Changing a nanobody against an Ottowia peptidoglycan-binding domain

The target is a peptidoglycan-binding domain-containing protein from Ottowia, or possibly one domain of it.

Target sequence: MVTAPLPGRPEPAPVVAPARLTLRDAQTRLNGMGYDAGPADGVVGRRTAAALRAFQRDHGLPDSGRLDEATRQALTAPR

Starting nanobody, numbered sequentially along the chain: DVQLQASGGGSVQAGGSLRLSCVASQNIYNFLGIGWYRQVPGSQRERVALIAPGKIIYAGSVEGRFTISRDNAKNSIYLQMNNLKPEDSAVYYCRAYLNEIYWGQGTQVTVSS

A model of the two together, with the target as the first chain:
């Protein structure tokens, strides 16, 4: 609330950018697309890392096995 | 618990067509992935065609020849397979993902030269 607030008036909440795709949500999407990320539990295990690498290779991304921003965008893109 | 029943397999000459069907035991509207895999003996199951939210995914080897579709009212998905080739011979499995992965029984497709 950095704009000079008027006395007695609540400051409006800041506009927050849409939340990034969480790891749990990424695991769910990978599983739905058939990459077998294991349980959608928000924890990076061997199955999740392998699923991320397979997805990344299929989309022409560096196959780091990490949920980076490019990978998040690819997981949410229509294609 | 999701149960899947696949049918429509059979024998056909190369160049022919088959249509596979898969009926789910519950409403498929909320599924996060549903589609078809195939397996040749001695190999892992491979993804053939999958419907996920906002996406339809085909294996490169079947693109343009196979078409996946769904009918929510019948809790069913279909795989129309055209211009079949001997390398399409496999056991075809219906797969669904809701809270975990569910597999149907296989249906054999045999394509002769």
């Amino acid at each position: 609330m950095v704009t000079a607030p008027l006395p007695g008036r609540p400051e409006p909440a800041p506009v927050v950018a849409p939340a990034r795709l969480t790891l749990r949500d990424a695991q769910t999407r990978l599983n739905g697309m058939g990459y077998d990320a294991g349980p959608a539990d928000g924890v990076v295990g061997r199955r999740t890392a392998a699923a991320l690498r397979a997805f990344q290779r299929d989309h022409g991304l560096p196959d780091s096995g990490r949920l980076d921003e490019a990978t998040r965008q690819a997981l949410t893109a229509p294609r | 618990d999701v149960q899947l029943q696949a049918s429509g397999g059979g024998s056909v000459q190369a160049g022919g067509s088959l249509r596979l069907s898969c009926v789910a035991s519950q409403n498929i509207y909320n599924f996060l992935g549903i589609g078809w895999y195939r397996q040749v003996p001695g190999s892992q199951r491979e993804r053939v065609a999958l419907i996920a939210p906002g996406k339809i995914i085909y294996a490169g080897s079947v693109e343009g020849r196979f078409t996946i579709s769904r009918d929510n009212a019948k809790n069913s998905i279909y795989l129309q397979m055209n211009n079949l080739k001997p390398e399409d011979s496999a056991v075809y499995y219906c797969r669904a993902y809701l809270n975990e992965i569910y597999w149907g029984q296989g249906t054999q497709v045999t394509v002769s030269s």

All structures and binding effects here were computed rather than measured, so however plausible they look, they remain predictions.

As a result of Ile57Glu, Tyr97Phe and Ile101Leu in the nanobody, predicted affinity fell sharply from that of the starting design, the first incumbent. Ile57 in CDR2 had packed on the target's Met33, while Ile101 in CDR3 only grazed target Asp36. Tyr97, also in CDR3, had lain against target Thr28, Asn31 and Gly32 and hydrogen bonded to Asn31. The variant had no reliable pose. Putting a charge against methionine and removing the tyrosine hydroxyl could both have hurt.

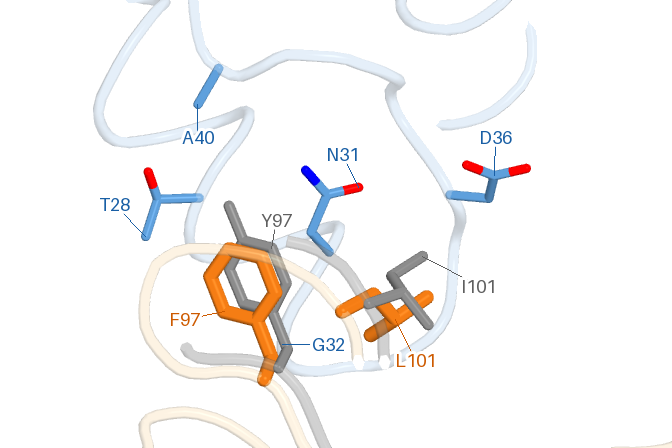
Tyr97Phe and Ile101Leu overlaid on the earlier pose near target Thr28, Asn31 and Asp36, with old side chains gray, new ones orange and target residues blue. The close-ups each come from a single predicted structure, whose polar contacts are dashed; the text goes by what most predictions agree on, which may be fewer bonds.

For the Leu50Thr variant, predicted affinity relative to the incumbent stayed about level. The smaller, more polar threonine in CDR2 still packed on target Met33, probably through its methyl group, and the binder's Ile101 picked up packing on target Asp36. With no clear gain, the starting design stayed.

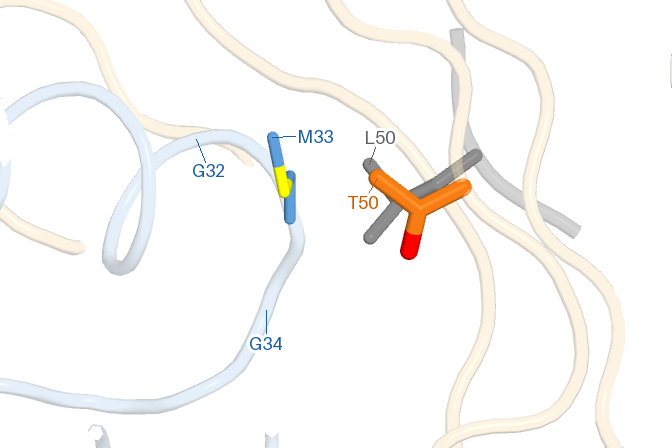
Leu50Thr beside target Gly32, Met33 and Gly34.

What happened with Gly33Asp was that modelled binding went far down. This CDR1 glycine had just brushed the target's Gly32, and no dependable complex emerged with aspartate. My reading is that so close an approach left little room for a side chain, especially a charged one.

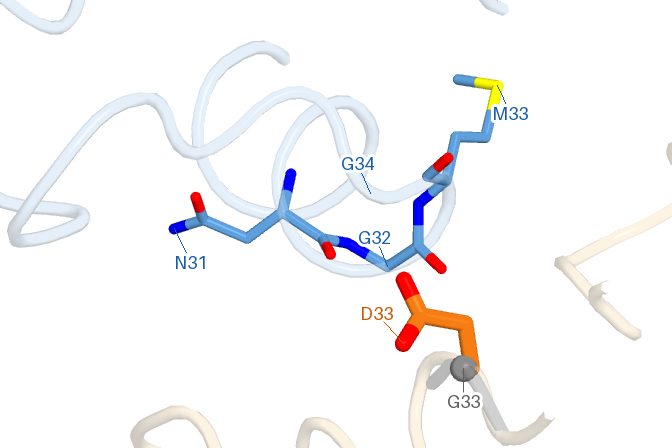
Gly33Asp overlaid on the earlier pose near target Asn31, Gly32 and Met33.

Tyr97Arg led to a large drop in predicted affinity. The model could no longer place the nanobody with confidence. Arginine can donate hydrogen bonds, but its flexible, charged chain was presumably a poor substitute for a flat ring lying across target Thr28, Asn31 and Gly32.

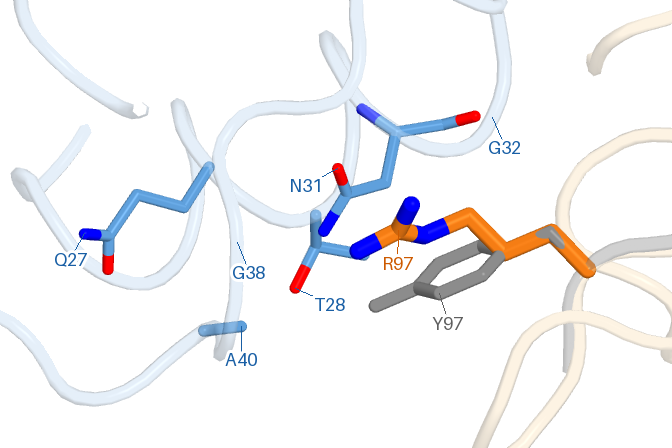
Tyr97Arg overlaid on the earlier pose near target Thr28, Asn31 and Gly32.

For the variant combining Ala52Gln, Lys55Tyr and Tyr97Thr, computed affinity fell far below the incumbent's. In CDR2, Ala52 had sat at the edge of contact with target Gly32 and Met33. Lys55 had packed on that methionine and hydrogen bonded to the backbone of target Ala74, Ala77 and Arg79. A lysine ammonium group can serve several carbonyls at once, which tyrosine cannot match. Still, the ring at binder position 97 went too, and without a trustworthy pose I could not divide the blame.

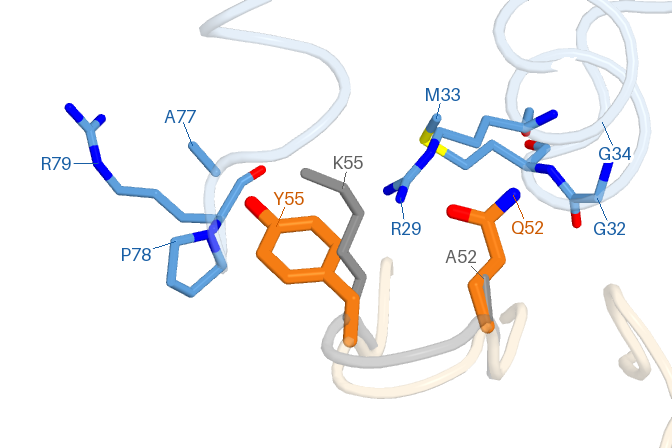
Lys55Tyr and Ala52Gln overlaid on the earlier pose near target Met33, Ala77 and Arg79.

With Gly33Asp and Tyr97Pro together, predicted binding went down steeply. No convincing pose was found. The aspartate had already been damaging alone, so this said little about proline, although proline offers neither the ring face nor the hydroxyl that tyrosine had presented to target Asn31.

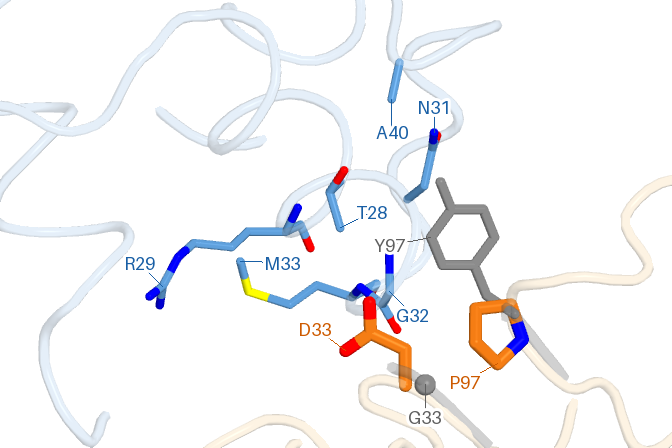
Tyr97Pro and Gly33Asp overlaid on the earlier pose near target Thr28, Asn31 and Gly32.

As a result of Gly54Asp, Arg95Lys and Tyr97Thr, expected affinity decreased. Gly54 in CDR2 had only skimmed target Pro78, whereas Arg95 in CDR3 had hydrogen bonded to the backbone of target Asn31. Lysine keeps the charge but has less reach, and threonine covers much less surface than tyrosine. Either might have mattered, but the variant's placement was too uncertain to tell.

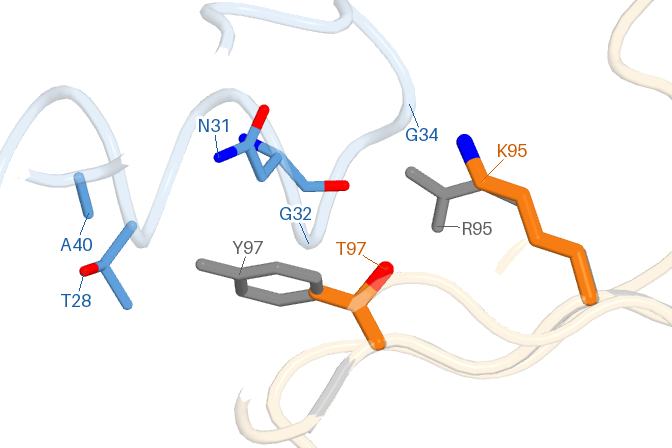
Tyr97Thr and Arg95Lys overlaid on the earlier pose near target Thr28, Asn31 and Gly32.

For the Arg95Tyr variant, predicted affinity fell a long way. There was no reliable complex to inspect. This change stood alone, and it suggested that a hydroxyl on a rigid ring could not reproduce arginine's bond to the backbone of target Asn31.

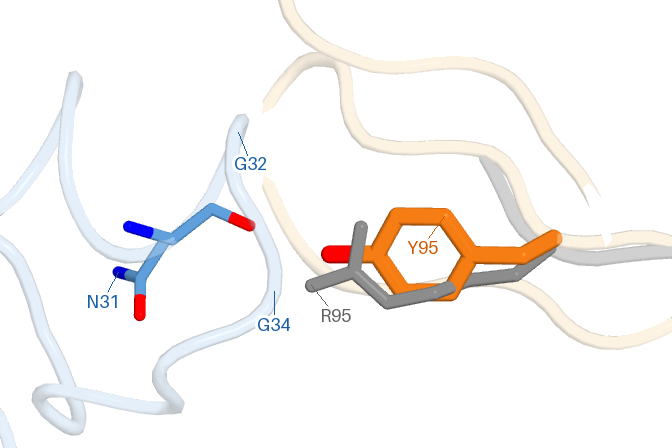
Arg95Tyr overlaid on the earlier pose near target Asn31, Gly32 and Gly34.

What Arg95Leu did to modelled binding was to lower it greatly. Again the pose was unresolved. Leucine's side chain has no donor for target Asn31, and taken with the tyrosine result, this pointed to a need for arginine's long reach and polar tip.

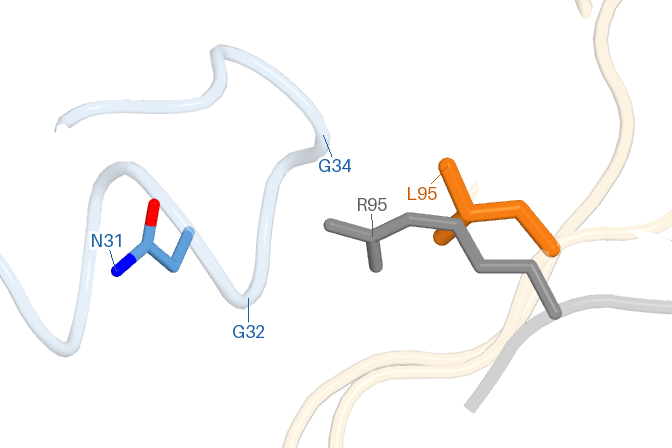
Arg95Leu near target Asn31, Gly32 and Gly34.

As a result of Ile101Val, predicted affinity increased. Isoleucine had made only glancing contact with target Asp36, and valine, one carbon smaller, made no persistent contact with the target. The contacts did not explain the gain. This variant became the incumbent, and Val101 was carried forward.

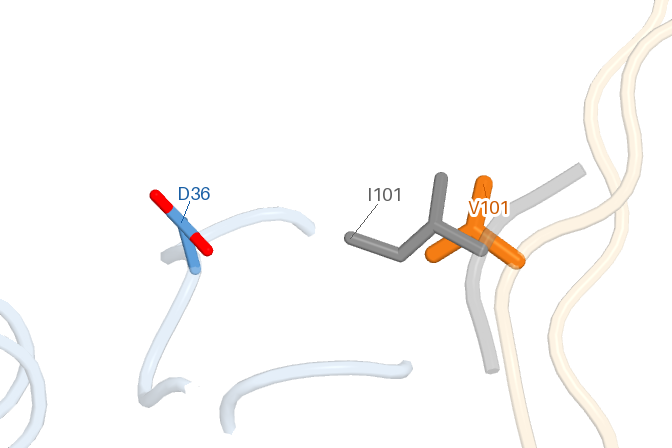
Ile101Val near target Asp36.

For the variant with Leu50Asn, Ile57Tyr and Tyr97Gln, computed affinity dropped far below the new incumbent's. The binder's Leu50 and Ile57 had both packed on target Met33, and Tyr97 had covered target Thr28, Asn31 and Gly32. Both patches were disturbed at once, with polar amides replacing two good packing groups, which may be why no credible pose remained.

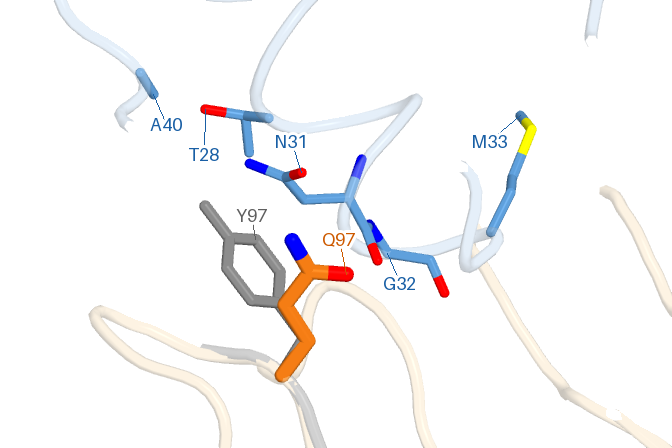
Tyr97Gln overlaid on the earlier pose near target Thr28, Asn31 and Gly32.

When Leu50Thr was tried on the Val101 background, predicted binding went down. Threonine still packed on target Met33, just as it had when the change was neutral. The extra contact between binder position 101 and target Asp36 did not appear this time, though that was thin evidence for a cause. Leu50 stayed for the time being.

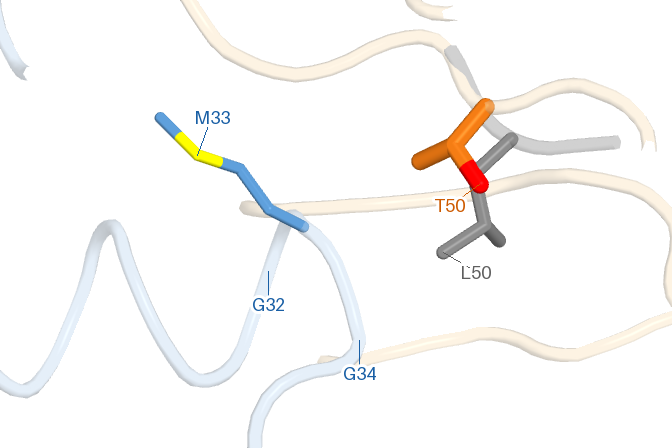
Leu50Thr beside target Gly32, Met33 and Gly34.

As a result of Leu32Asn, Ile34Met and Ile57Met, expected affinity increased. In CDR1, Asn32 packed on target Thr28 as leucine had, and position 34 had no lasting target contact before or after. The binder's Met57 kept the packing on target Met33, a job that suits a flexible, nonpolar side chain. The new feature lay elsewhere, in a hydrogen bond from binder Arg95 to the backbone of target Gly32. That suggested slightly better seating, though no single change could be credited. All three passed into the new incumbent.

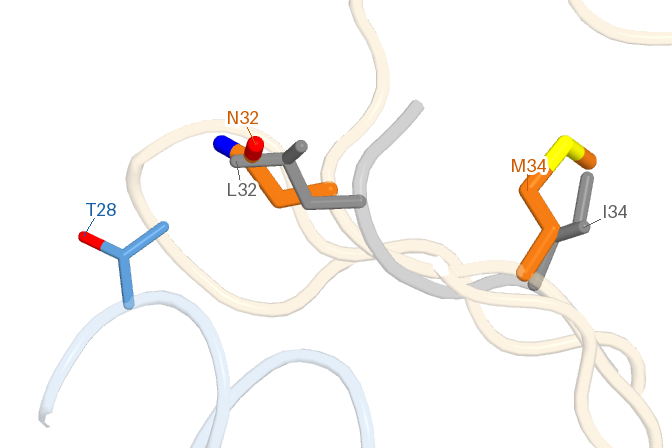
Leu32Asn and Ile34Met, with target Thr28.

For the Pro53Ser variant, predicted affinity stayed roughly level. The CDR2 proline had hardly reached target Arg29, whereas serine packed against it, and binder Ala52 settled onto target Gly32 and Met33. Meanwhile the binder's framework Arg47 lost its packing on target Tyr35. The gains and the loss may have cancelled, and serine was not kept.

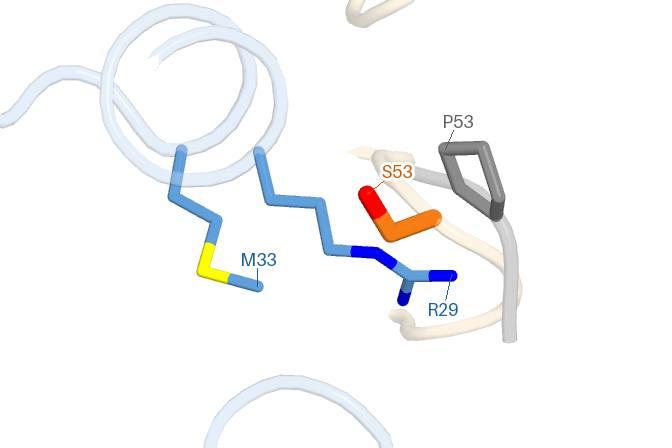
Pro53Ser near target Arg29 and Met33.

What happened with Ala52Glu and Tyr97Gln was that computed binding went down heavily. The model settled on no firm pose. Glutamate brought bulk and charge to where alanine had lightly touched target Met33, and glutamine, though able to hydrogen bond, lacked the ring that had covered target Thr28, Asn31 and Gly32. Either could have been enough.

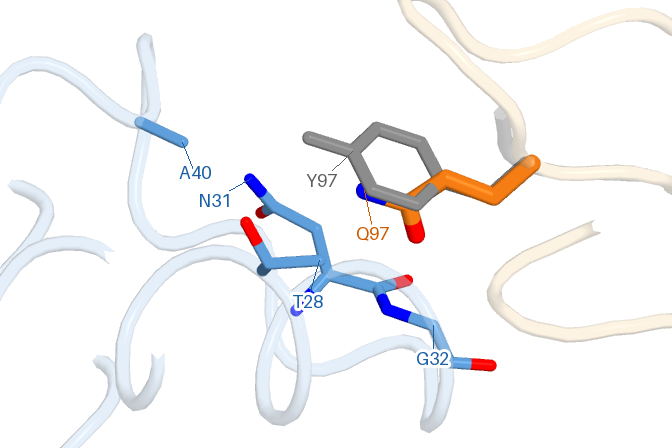
Tyr97Gln overlaid on the earlier pose near target Thr28, Asn31 and Gly32.

The combination of Ala52Met, Met57Trp and Tyr97Ser produced a large decrease in predicted affinity. No dependable complex was obtained. Two larger side chains may have crowded target Met33, while serine's hydroxyl sat on too short a stalk to be a likely replacement for tyrosine's at target Asn31.

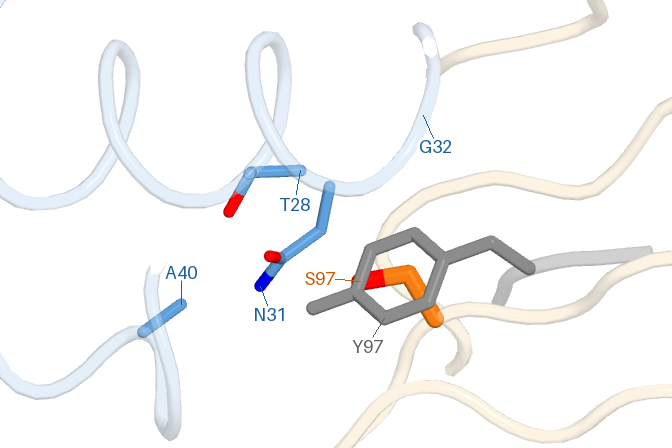
Tyr97Ser near target Thr28, Asn31 and Gly32.

For the variant carrying Pro53Arg, Ile56Leu and Tyr97Phe, modelled affinity fell far below the incumbent's. Here there was a pose to read. Arg53 formed a salt bridge with target Asp25, but also brought its positive charge close to target Arg29. In CDR2, Ile56 had only grazed target Pro78 and Arg79, whereas Leu56 made a backbone-to-backbone hydrogen bond with that proline, and binder Lys55 gained a bond to the target's Arg79 backbone.

Phe97 still packed on target Asn31 and Gly32, but lost the contact with Thr28 and the hydrogen bond to Asn31. I would infer that the missing hydroxyl, the charge repulsion or both outweighed the new bonds. A fresh salt bridge has to be judged together with the other charges around it.

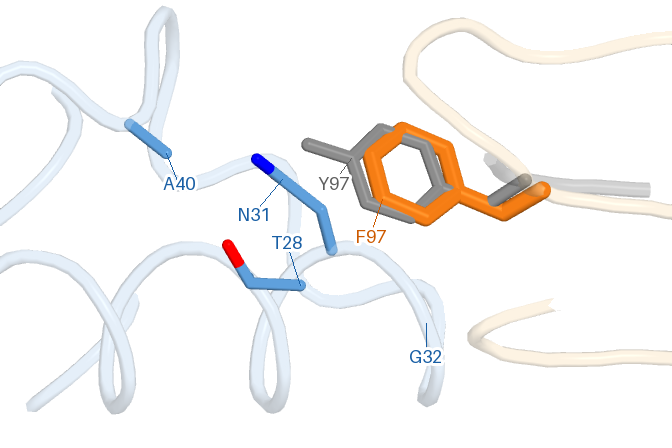
Tyr97Phe near target Thr28, Asn31 and Gly32.

With Asn32Lys, Gly33Ser and Ile56Val, predicted binding went down sharply. The binder's Asn32 had packed on target Thr28, while Gly33 and Ile56 had made only marginal contacts, and the variant could not be placed reliably. The result fitted the idea that binder position 33 has no room for a side chain, but serine was never tested alone.

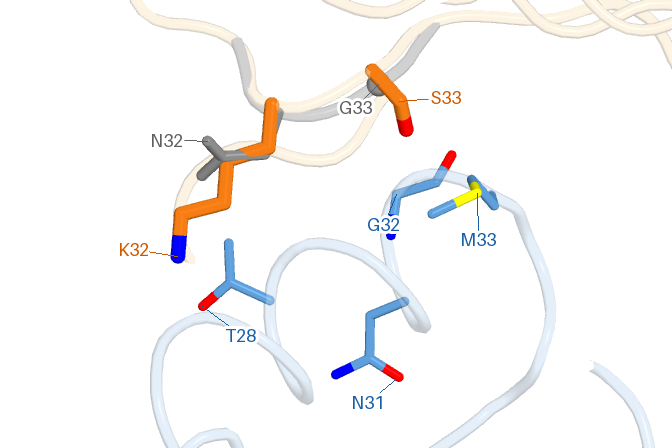
Gly33Ser and Asn32Lys overlaid on the earlier pose near target Thr28, Asn31 and Gly32.

As a result of Leu50Thr and Pro53Leu, predicted affinity increased. Thr50 preserved the packing on target Met33, and Leu53 packed on target Arg29, which proline had scarcely reached. Leucine can lie along an arginine's hydrocarbon stem without adding a like charge. Nearby, binder Ala52 gained packing on target Gly32, and binder Lys55 gained packing on target Phe55 and a hydrogen bond to target His59, suggesting a snugger CDR2. Threonine alone had been neutral or harmful on earlier backgrounds, but leucine was never isolated, so the gain belonged to the pair. Both were kept.

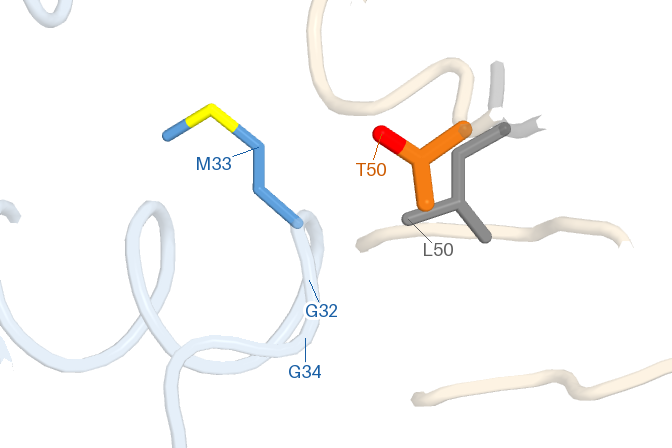
Leu50Thr beside target Gly32, Met33 and Gly34.

That variant was the best overall, with a confidently modelled interface and predicted binding far better than the starting design's. It carried Leu32Asn, Ile34Met, Leu50Thr, Pro53Leu, Ile57Met and Ile101Val.

Final sequence: DVQLQASGGGSVQAGGSLRLSCVASQNIYNFNGMGWYRQVPGSQRERVATIALGKIMYAGSVEGRFTISRDNAKNSIYLQMNNLKPEDSAVYYCRAYLNEVYWGQGTQVTVSS

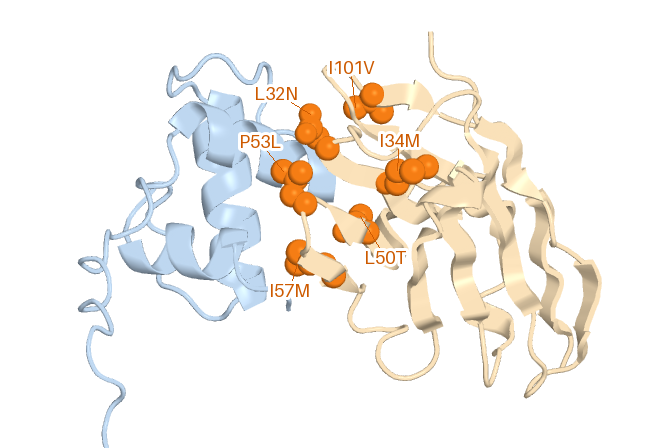
The whole final complex, with the target pale blue, the binder pale orange and the side chains that differ from the start as orange spheres.

The predictions favored a binder that covered the target's helical stretch from Thr28 to Met33. In CDR3 that meant tyrosine at position 97, supplying both a ring and a hydrogen bond to target Asn31, and arginine at 95, reaching the same target residue's backbone. Every variant that replaced either one was predicted to bind worse. In CDR1, asparagine at 32 sufficed against target Thr28, and position 33 was best left as glycine.

In CDR2, the favored arrangement put moderate-sized, uncharged side chains against target Met33, namely Met57 and, alongside Leu53, Thr50. Binder Met57 also reached target Tyr35 and His59, Ala52 fitted against target Gly32, and Leu53 lay on target Arg29. Binder Lys55 bonded to target His59 and the backbone of Ala74, Ala77 and Arg79, with Ile56 pairing its backbone with target Pro78. The framework's Arg47 added a salt bridge to target Asp58. These last three positions looked worth preserving, though none was tested alone.

The clearest things to avoid, by these predictions, were replacing binder Tyr97 or Arg95 and putting aspartate at binder position 33. On weaker evidence from combined changes, they also argued against added bulk or charge at binder positions 52 and 57, and against a positive charge beside target Arg29.